The target is a bacterial DUF559 domain-containing protein.

Target sequence: MLCILLSNHESLAIIKIYNIGMPKTKNNKELLVALLPKKSALDILKSELWYHIPVNNVPIKWQEGWRPKIMAFYQGKVFGKEESYQIQYFGDVKQVDVVKRKELFPNDEDNLEKAENWYYKVQLDRLQLRYKPIISFRPRRLVFIPTTLEKFENADQINDLFDDSPLEDRLWKALKYINIFAERQWKIVVENKKYILDFAIFCNNGKLAIETDGYTTHHDSIEKN

Starting minibinder sequence: RLSPSEKRILKRLIRLLRRYRGRNPRAVRRLSEMAEDLLERDDRGGFDDEEDFLDLIVVLVLFAVPLVAFRFDDFADDRRRRRR

Here is the predicted structure of the unmutated complex.
Amino acid sequence: MLCILLSNHESLAIIKIYNIGMPKTKNNKELLVALLPKKSALDILKSELWYHIPVNNVPIKWQEGWRPKIMAFYQGKVFGKEESYQIQYFGDVKQVDVVKRKELFPNDEDNLEKAENWYYKVQLDRLQLRYKPIISFRPRRLVFIPTTLEKFENADQINDLFDDSPLEDRLWKALKYINIFAERQWKIVVENKKYILDFAIFCNNGKLAIETDGYTTHHDSIEKN
Amino acid sequence: RLSPSEKRILKRLIRLLRRYRGRNPRAVRRLSEMAEDLLERDDRGGFDDEEDFLDLIVVLVLFAVPLVAFRFDDFADDRRRRRR
Repeated sequence: MLCILLSNHESLAIIKIYNIGMPKTKNNKELLVALLPKKSALDILKSELWYHIPVNNVPIKWQEGWRPKIMAFYQGKVFGKEESYQIQYFGDVKQVDVVKRKELFPNDEDNLEKAENWYYKVQLDRLQLRYKPIISFRPRRLVFIPTTLEKFENADQINDLFDDSPLEDRLWKALKYINIFAERQWKIVVENKKYILDFAIFCNNGKLAIETDGYTTHHDSIEKN
Repeated sequence: RLSPSEKRILKRLIRLLRRYRGRNPRAVRRLSEMAEDLLERDDRGGFDDEEDFLDLIVVLVLFAVPLVAFRFDDFADDRRRRRR
């Protein structure tokens, strides 16, 4: 049985949905959106067609043996006012190798202590430019978004890329349809604790969160005083 | 396959939305249309359990959103291609 609870805490209201017995998402994700934290990472993609990830900083599915067939690249804050917070480039994955940092950056004398650290080297067949950028309307730091090729091809904004539960995905479509702006998988910090909201809706004097995880015992971190 | 009580709740919520057309009338109108569509699907006997059930949950969840936003001085309007 599904239950909907409403709770308040100062300037944060939470709608909690207890979802018992609902099917979870399929795991047919072919594409990984990955952060470009520096402009030089894009230069390397353009000239040499590779991207690197520390072996300890990959999505959990990667640790379990999953590999994306396609990479897409989210341009971070450092890309400036007109280029940041969007996805423009993507490409098919050709191969993935495990290498030491010194093999990727042999002349990086400023990071000698990292020279023996292990990285995945993701090599692309080519780098393609998307017909239209996928935009994040709010500045946000996104490191990895595993998604489907279908969602990537149809996305106008970053929130279109999250491939979550059927309920979450359907709620997202409805929020767009009724023209209520929300952010998915939004990180907040409450009393020095980090939380990720399934949906965040911003109001003038507060925020509204929608949580769809029925087996998360409760959002105790937000309700606790 | 909406129960009689579920139908009654939806009809009542639609009436409340029609009377409470605060600062976001477009969202409320569209939400009312979604709720009415659920009732029409049920009347024709085509209320399929899985997807229709998800739509019911979505409508019920979204009924609270405009009311809570109103308590927080309405939605912030900074996401629609607003720069500077």

Every structure and outcome here is a model's prediction of the interface, and none was measured in a lab.

## Position 79

What comes of swapping the binder's arginine 79 to proline? The mutant is superior by the score and becomes the parent. Arg79, in the binder's tail, rested against the target's Phe181 alone, whereas Pro79 also meets Phe137 and Arg138. A compact, rigid ring probably suits this aromatic patch, and it avoids placing a positive charge near Arg138. Nearby, binder Phe75 gains a backbone hydrogen bond to target Asn204, though binder Asp78 loses its salt bridge to Arg138.

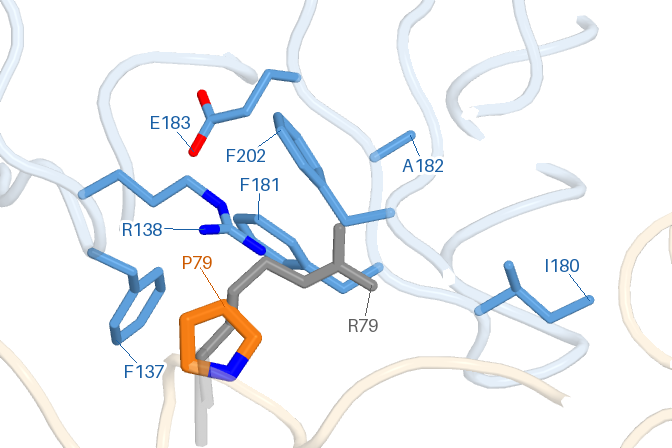
Arginine 79 to proline near target Phe137, Arg138 and Phe181, with the old side chain gray, the new one orange and target residues blue. Here and below, any dashes link polar atoms that lie close in one sampled model; the text goes by what most predictions agree on, which may be fewer bonds.

## Position 76

How does alanine 76 to proline fare in the same tail? It is far inferior by the score. Ala76 made a backbone hydrogen bond with the target's strand at Phe202. Pro76 lies against target Ile180, Ile201 and Cys203, but that bond is gone, as are binder Phe72's backbone pairings with target Asn204 and Asn205, although another bond to Asn205 appears. Proline has no amide hydrogen to donate, so it probably disrupts the tail's pairing with the strand.

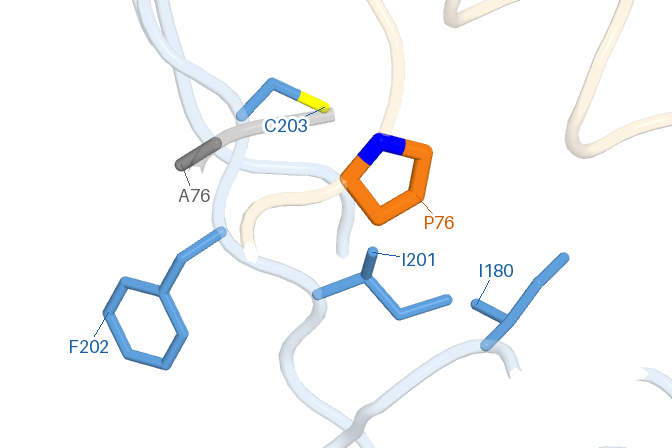
Alanine 76 to proline beside target Ile180, Ile201, Phe202 and Cys203.

## Position 68

What happens with valine 68 to isoleucine in the binder's third helix? The score is essentially unchanged, and the parent stays. Val68 touched the target's Leu208, and the longer Ile68 reaches Ile15 too. Binder Leu60 meanwhile loses target Leu2, which may offset the gain.

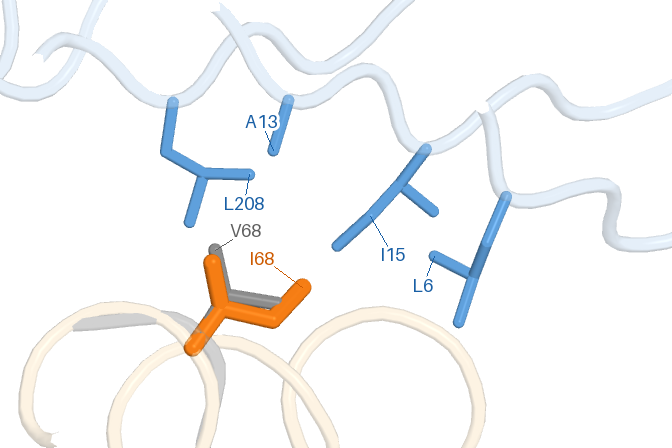
Valine 68 to isoleucine among target Leu6, Ala13, Ile15 and Leu208.

## Position 82

Does arginine 82 to serine, near the tail's tip, matter? By the score, mutant and parent are level. Neither side chain holds a steady contact with the target, so removing this charge seems to leave the interface alone.

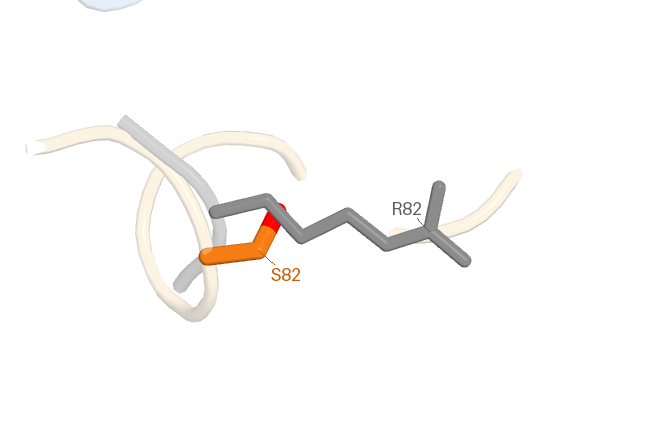
Arginine 82 to serine, with no target residue close enough to draw.

## Position 54

What does leucine 54 to proline do in the third helix? This mutant is far inferior by the score. Leu54 nestled among the target's Met22, Pro166, Leu167 and Arg170, and with Pro54 the model cannot place the binder with any certainty. The swap removes a large hydrophobic side chain and probably distorts the helix, and the two effects cannot be separated here.

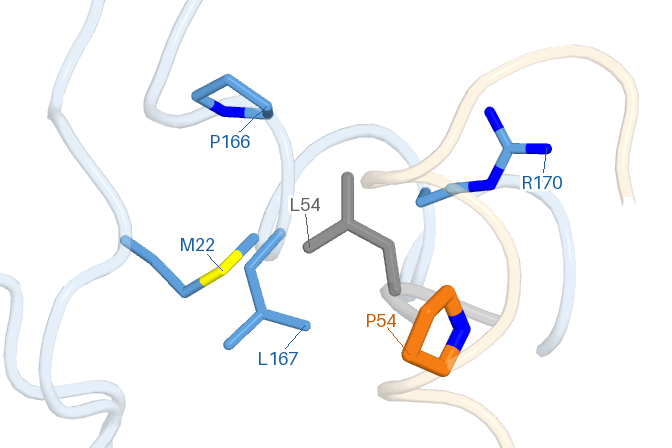
Leucine 54 to proline, laid onto the parent's pose beside target Met22, Pro166, Leu167 and Arg170.

## Position 31

And leucine 31 to aspartate, in the second helix? By the score, it is inferior by a wide margin. Leu31 only grazed the target's Ile178, and Asp31 makes no lasting contact. The larger change is among its binder neighbors: Ala27 leaves target Ile178 and Ile180, and Met34 leaves target Tyr177. The leucine may hold this helix in position, a job that a short, charged side chain would do poorly.

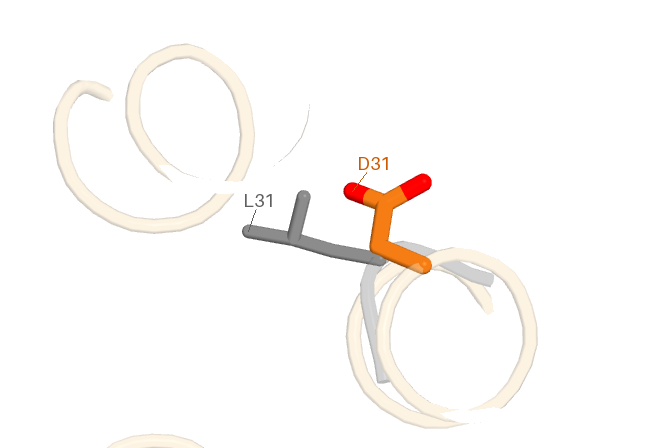
Leucine 31 to aspartate, with no target residue near enough to show.

## Position 64

What is the effect of alanine 64 to leucine in the third helix? The mutant roughly ties with the parent by the score. Ala64 just brushed the target's Ile15, while Leu64 sits firmly against it, and binder Leu60 slips off target Leu2. There appears to be room for a larger hydrophobic group, but no net reward.

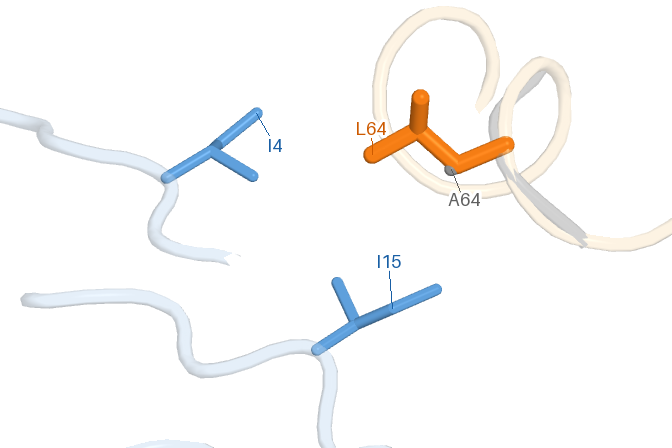
Alanine 64 to leucine next to target Ile4 and Ile15.

## Position 83

How does the tail respond to arginine 83 to lysine? The score hardly moves. Arg83 leaned on the target's Ile135, and Lys83 keeps the charge but finds no stable partner. That outlying contact seems dispensable.

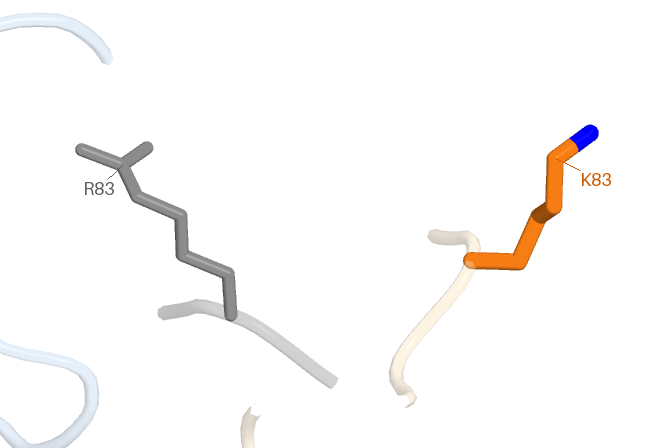
Arginine 83 to lysine, shown without target residues because none is close enough.

## Position 55

What follows from aspartate 55 to glutamate in the third helix? The mutant is inferior by the score. Both acids form a salt bridge with the target's Arg170, but with Glu55, the adjacent binder Leu54 loses target Pro166. The extra methylene may nudge this end of the helix, so matching the charge is apparently only part of the fit.

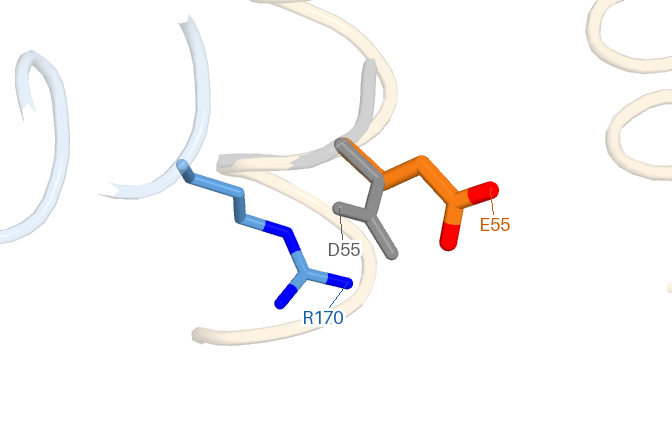
Aspartate 55 to glutamate facing target Arg170.

## Position 84

What about arginine 84 to valine, at the binder's C-terminus? The score stays about where it was. Neither the charged residue nor the hydrophobic one settles on the target, as might be expected of a mobile chain end.

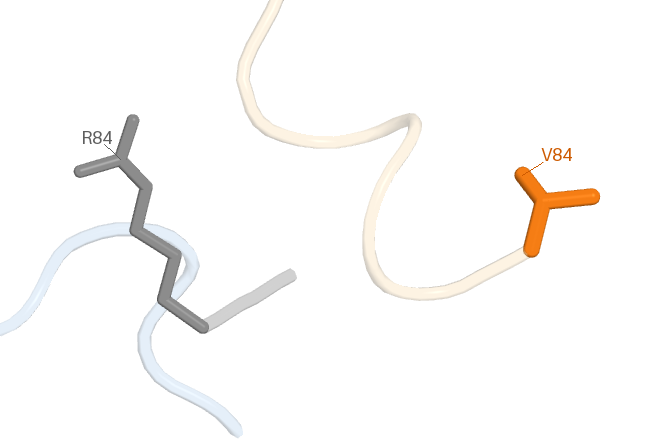
Arginine 84 to valine, with no target residue within drawing range.

## Position 73

How does aspartate 73 to glycine turn out, just past the third helix? It is inferior to the parent by the score. Asp73 both rested on the target's Asn204 and hydrogen-bonded to it through the backbone, and Gly73 keeps only the bond. Binder Phe75 loses its own bond to Asn204 and binder Arg80 loses one to target Asn179, despite some new packing elsewhere. Glycine's flexibility may loosen the tail in this parent.

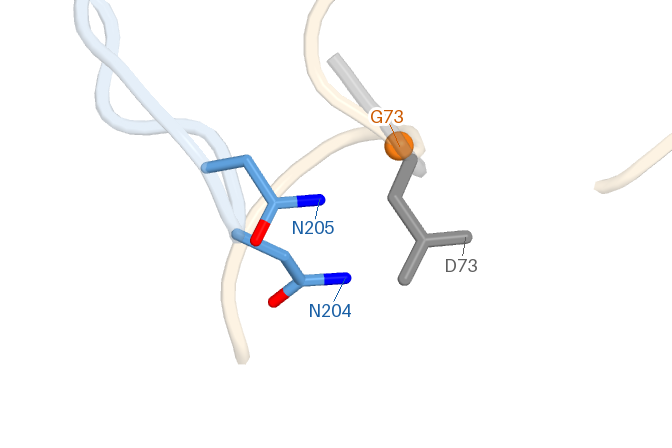
Aspartate 73 to glycine beside target Asn204 and Asn205.

## Position 73 again

What if the swap is aspartate 73 to tyrosine? The result is far inferior by the score. Tyr73 gives up target Asn204 and spreads over Ser11, Ala13, Cys203, Asn205 and Gly206, largely the site used by binder Phe72. Phe72 in turn loses Ala13, Cys203 and its backbone bond with Asn204. The new ring seems to displace its neighbor, gaining contacts at the expense of the loop's hydrogen bonds.

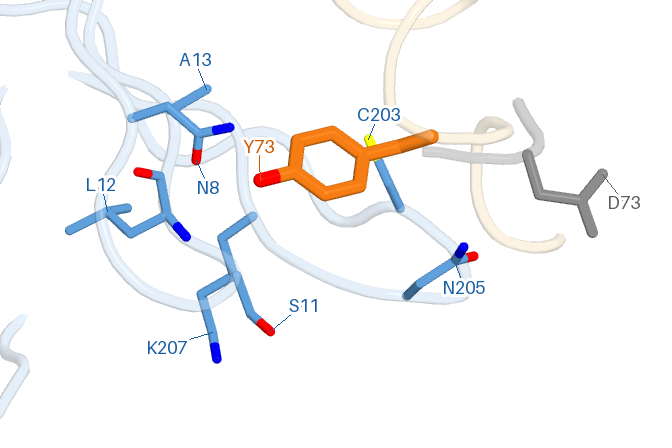
Aspartate 73 to tyrosine near target Ser11, Ala13, Cys203 and Asn205.

## Position 66

Where does proline 66 to leucine, within the third helix, lead? This mutant is superior by the score and becomes the parent, carrying both Pro79 and Leu66. Pro66 had no regular contact with the target, and Leu66 only skims Ile180. Elsewhere, binder Val65 gains target Ile210 and binder Asp78 gains target Phe181, while a few contacts go, including binder Glu51's salt bridge to target Arg170. Leucine restores a backbone hydrogen bond donor, so the benefit may come from a more regular helix that seats Val65 better.

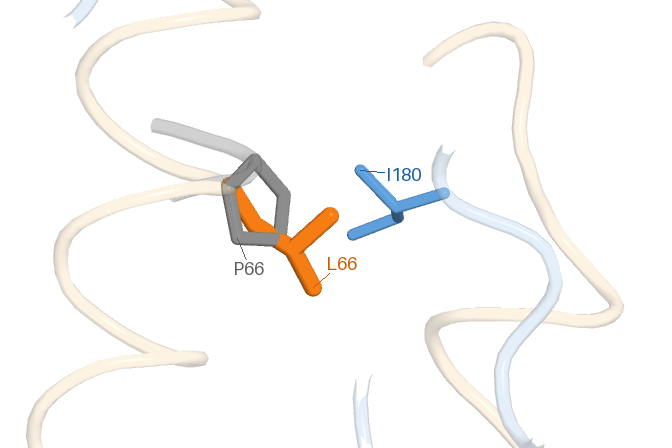
Proline 66 to leucine near target Ile180.

## Position 81

What does arginine 81 to lysine change in the tail? By the score, very little. Neither residue engages the target consistently. Binder Ile57 and Val68 pick up target Leu2 and Leu6, but these distant shifts bring no advantage.

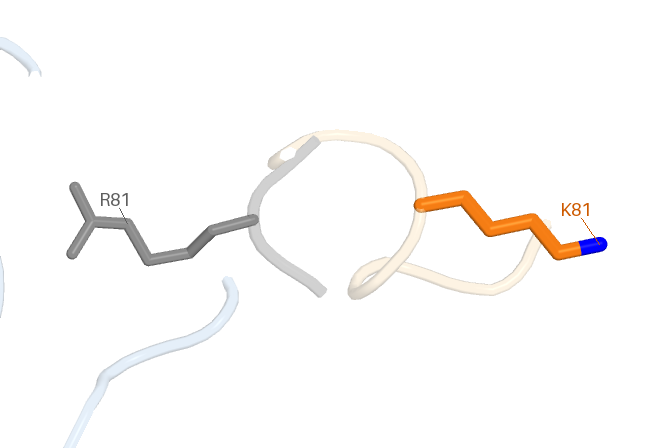
Arginine 81 to lysine, with no target residue close enough to appear.

## Position 68 with Leu66

How does valine 68 to isoleucine do in this parent? Once more the two are comparable by the score. Ile68 keeps the target's Leu208 and adds Ala13 and Ile15, while binder Ile57 gains target Leu2 and binder Glu50 loses target Pro23. In both parents, valine appears to be enough for this hydrophobic surface.

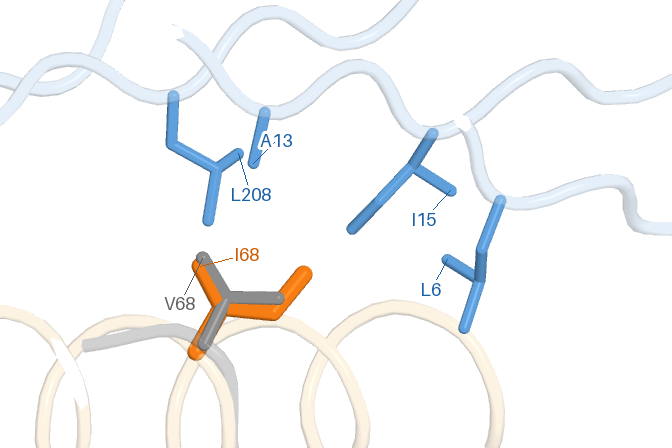
Valine 68 to isoleucine in the Leu66 parent, with target Leu6, Ala13, Ile15 and Leu208.

## Position 73 with Leu66

And aspartate 73 to glycine, on this parent? This time the mutant is about even by the score, and Asp73 stays. Gly73 again keeps the backbone bond to target Asn204 without resting on it, but now binder Phe75 keeps its bond too. Only binder Glu50's contact with target Pro23 is lost. The cost of glycine seems to depend on context, perhaps because the Leu66 helix steadies the loop that follows.

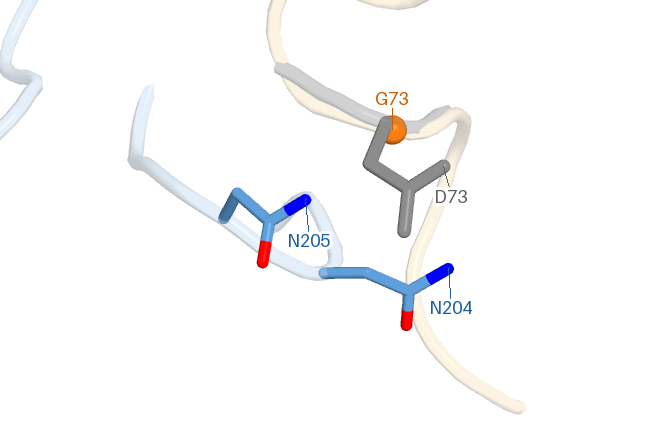
Aspartate 73 to glycine in the Leu66 parent, next to target Asn204 and Asn205.

## Position 72

What comes of phenylalanine 72 to leucine at the end of the third helix? The score shows no real difference. Leu72 gives up the target's Ala13 and Gly206 but keeps Cys203, Asn205 and the backbone bond with Asn205, and binder Val65 gains target Ile15. An aromatic ring appears optional when that bond and some hydrophobic bulk remain.

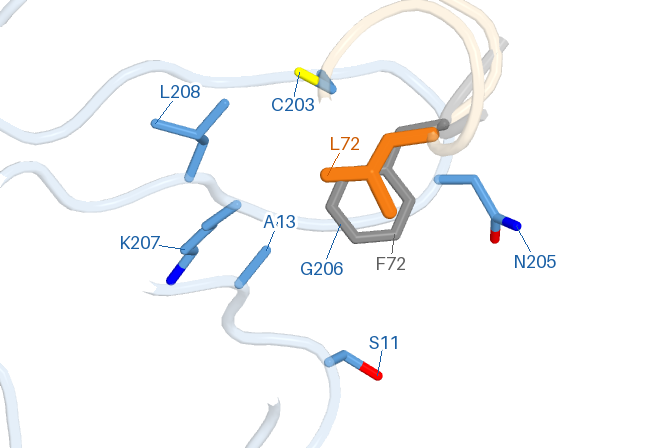
Phenylalanine 72 to leucine among target Ala13, Cys203, Asn205 and Gly206.

## What the target wants

The best design carries two swaps, arginine 79 to proline and proline 66 to leucine. It is far superior to the start by the score, and its interface is predicted with confidence.

Final sequence: RLSPSEKRILKRLIRLLRRYRGRNPRAVRRLSEMAEDLLERDDRGGFDDEEDFLDLIVVLVLFAVLLVAFRFDDFADDPRRRRR

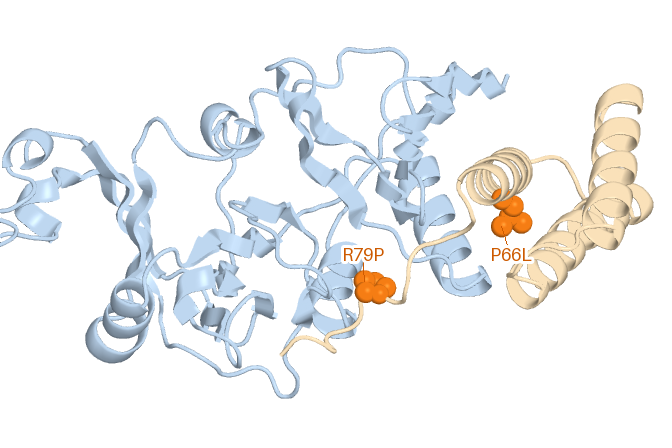
The final complex, with the target pale blue, the binder pale orange and the side chains that differ from the start as orange spheres.

The predictions favor a continuous helix with a hydrophobic face. Binder Leu54, Ile57, Val58, Val61, Leu62, Val65 and Val68 cover a surface that includes target Leu167, Leu171, Ile201, Leu208 and Ile210, although of these only positions 54 and 68 were varied. Leucine is preferred to proline at both 54 and 66, and extra bulk at 64 or 68 adds nothing clear. Opposite target Arg170, aspartate does better than glutamate at 55. On the second helix, binder Ala27, Arg30 and Met34 meet target Tyr177 and Ile178, apparently supported by a hydrophobic residue at 31.

Beyond the third helix, the predictions favor backbone hydrogen bonds from binder positions 72 to 76 to target Phe202, Asn204 and Asn205. Phenylalanine or leucine serves at 72, aspartate is the safest residue tried at 73, and proline suits 79, against target Phe137 and Phe181. Positions 81 to 84 tolerate each swap tried. The predictions argue against aspartate at 31, a bulky ring at 73, and proline wherever the backbone must continue a helix or pair with the target's strand.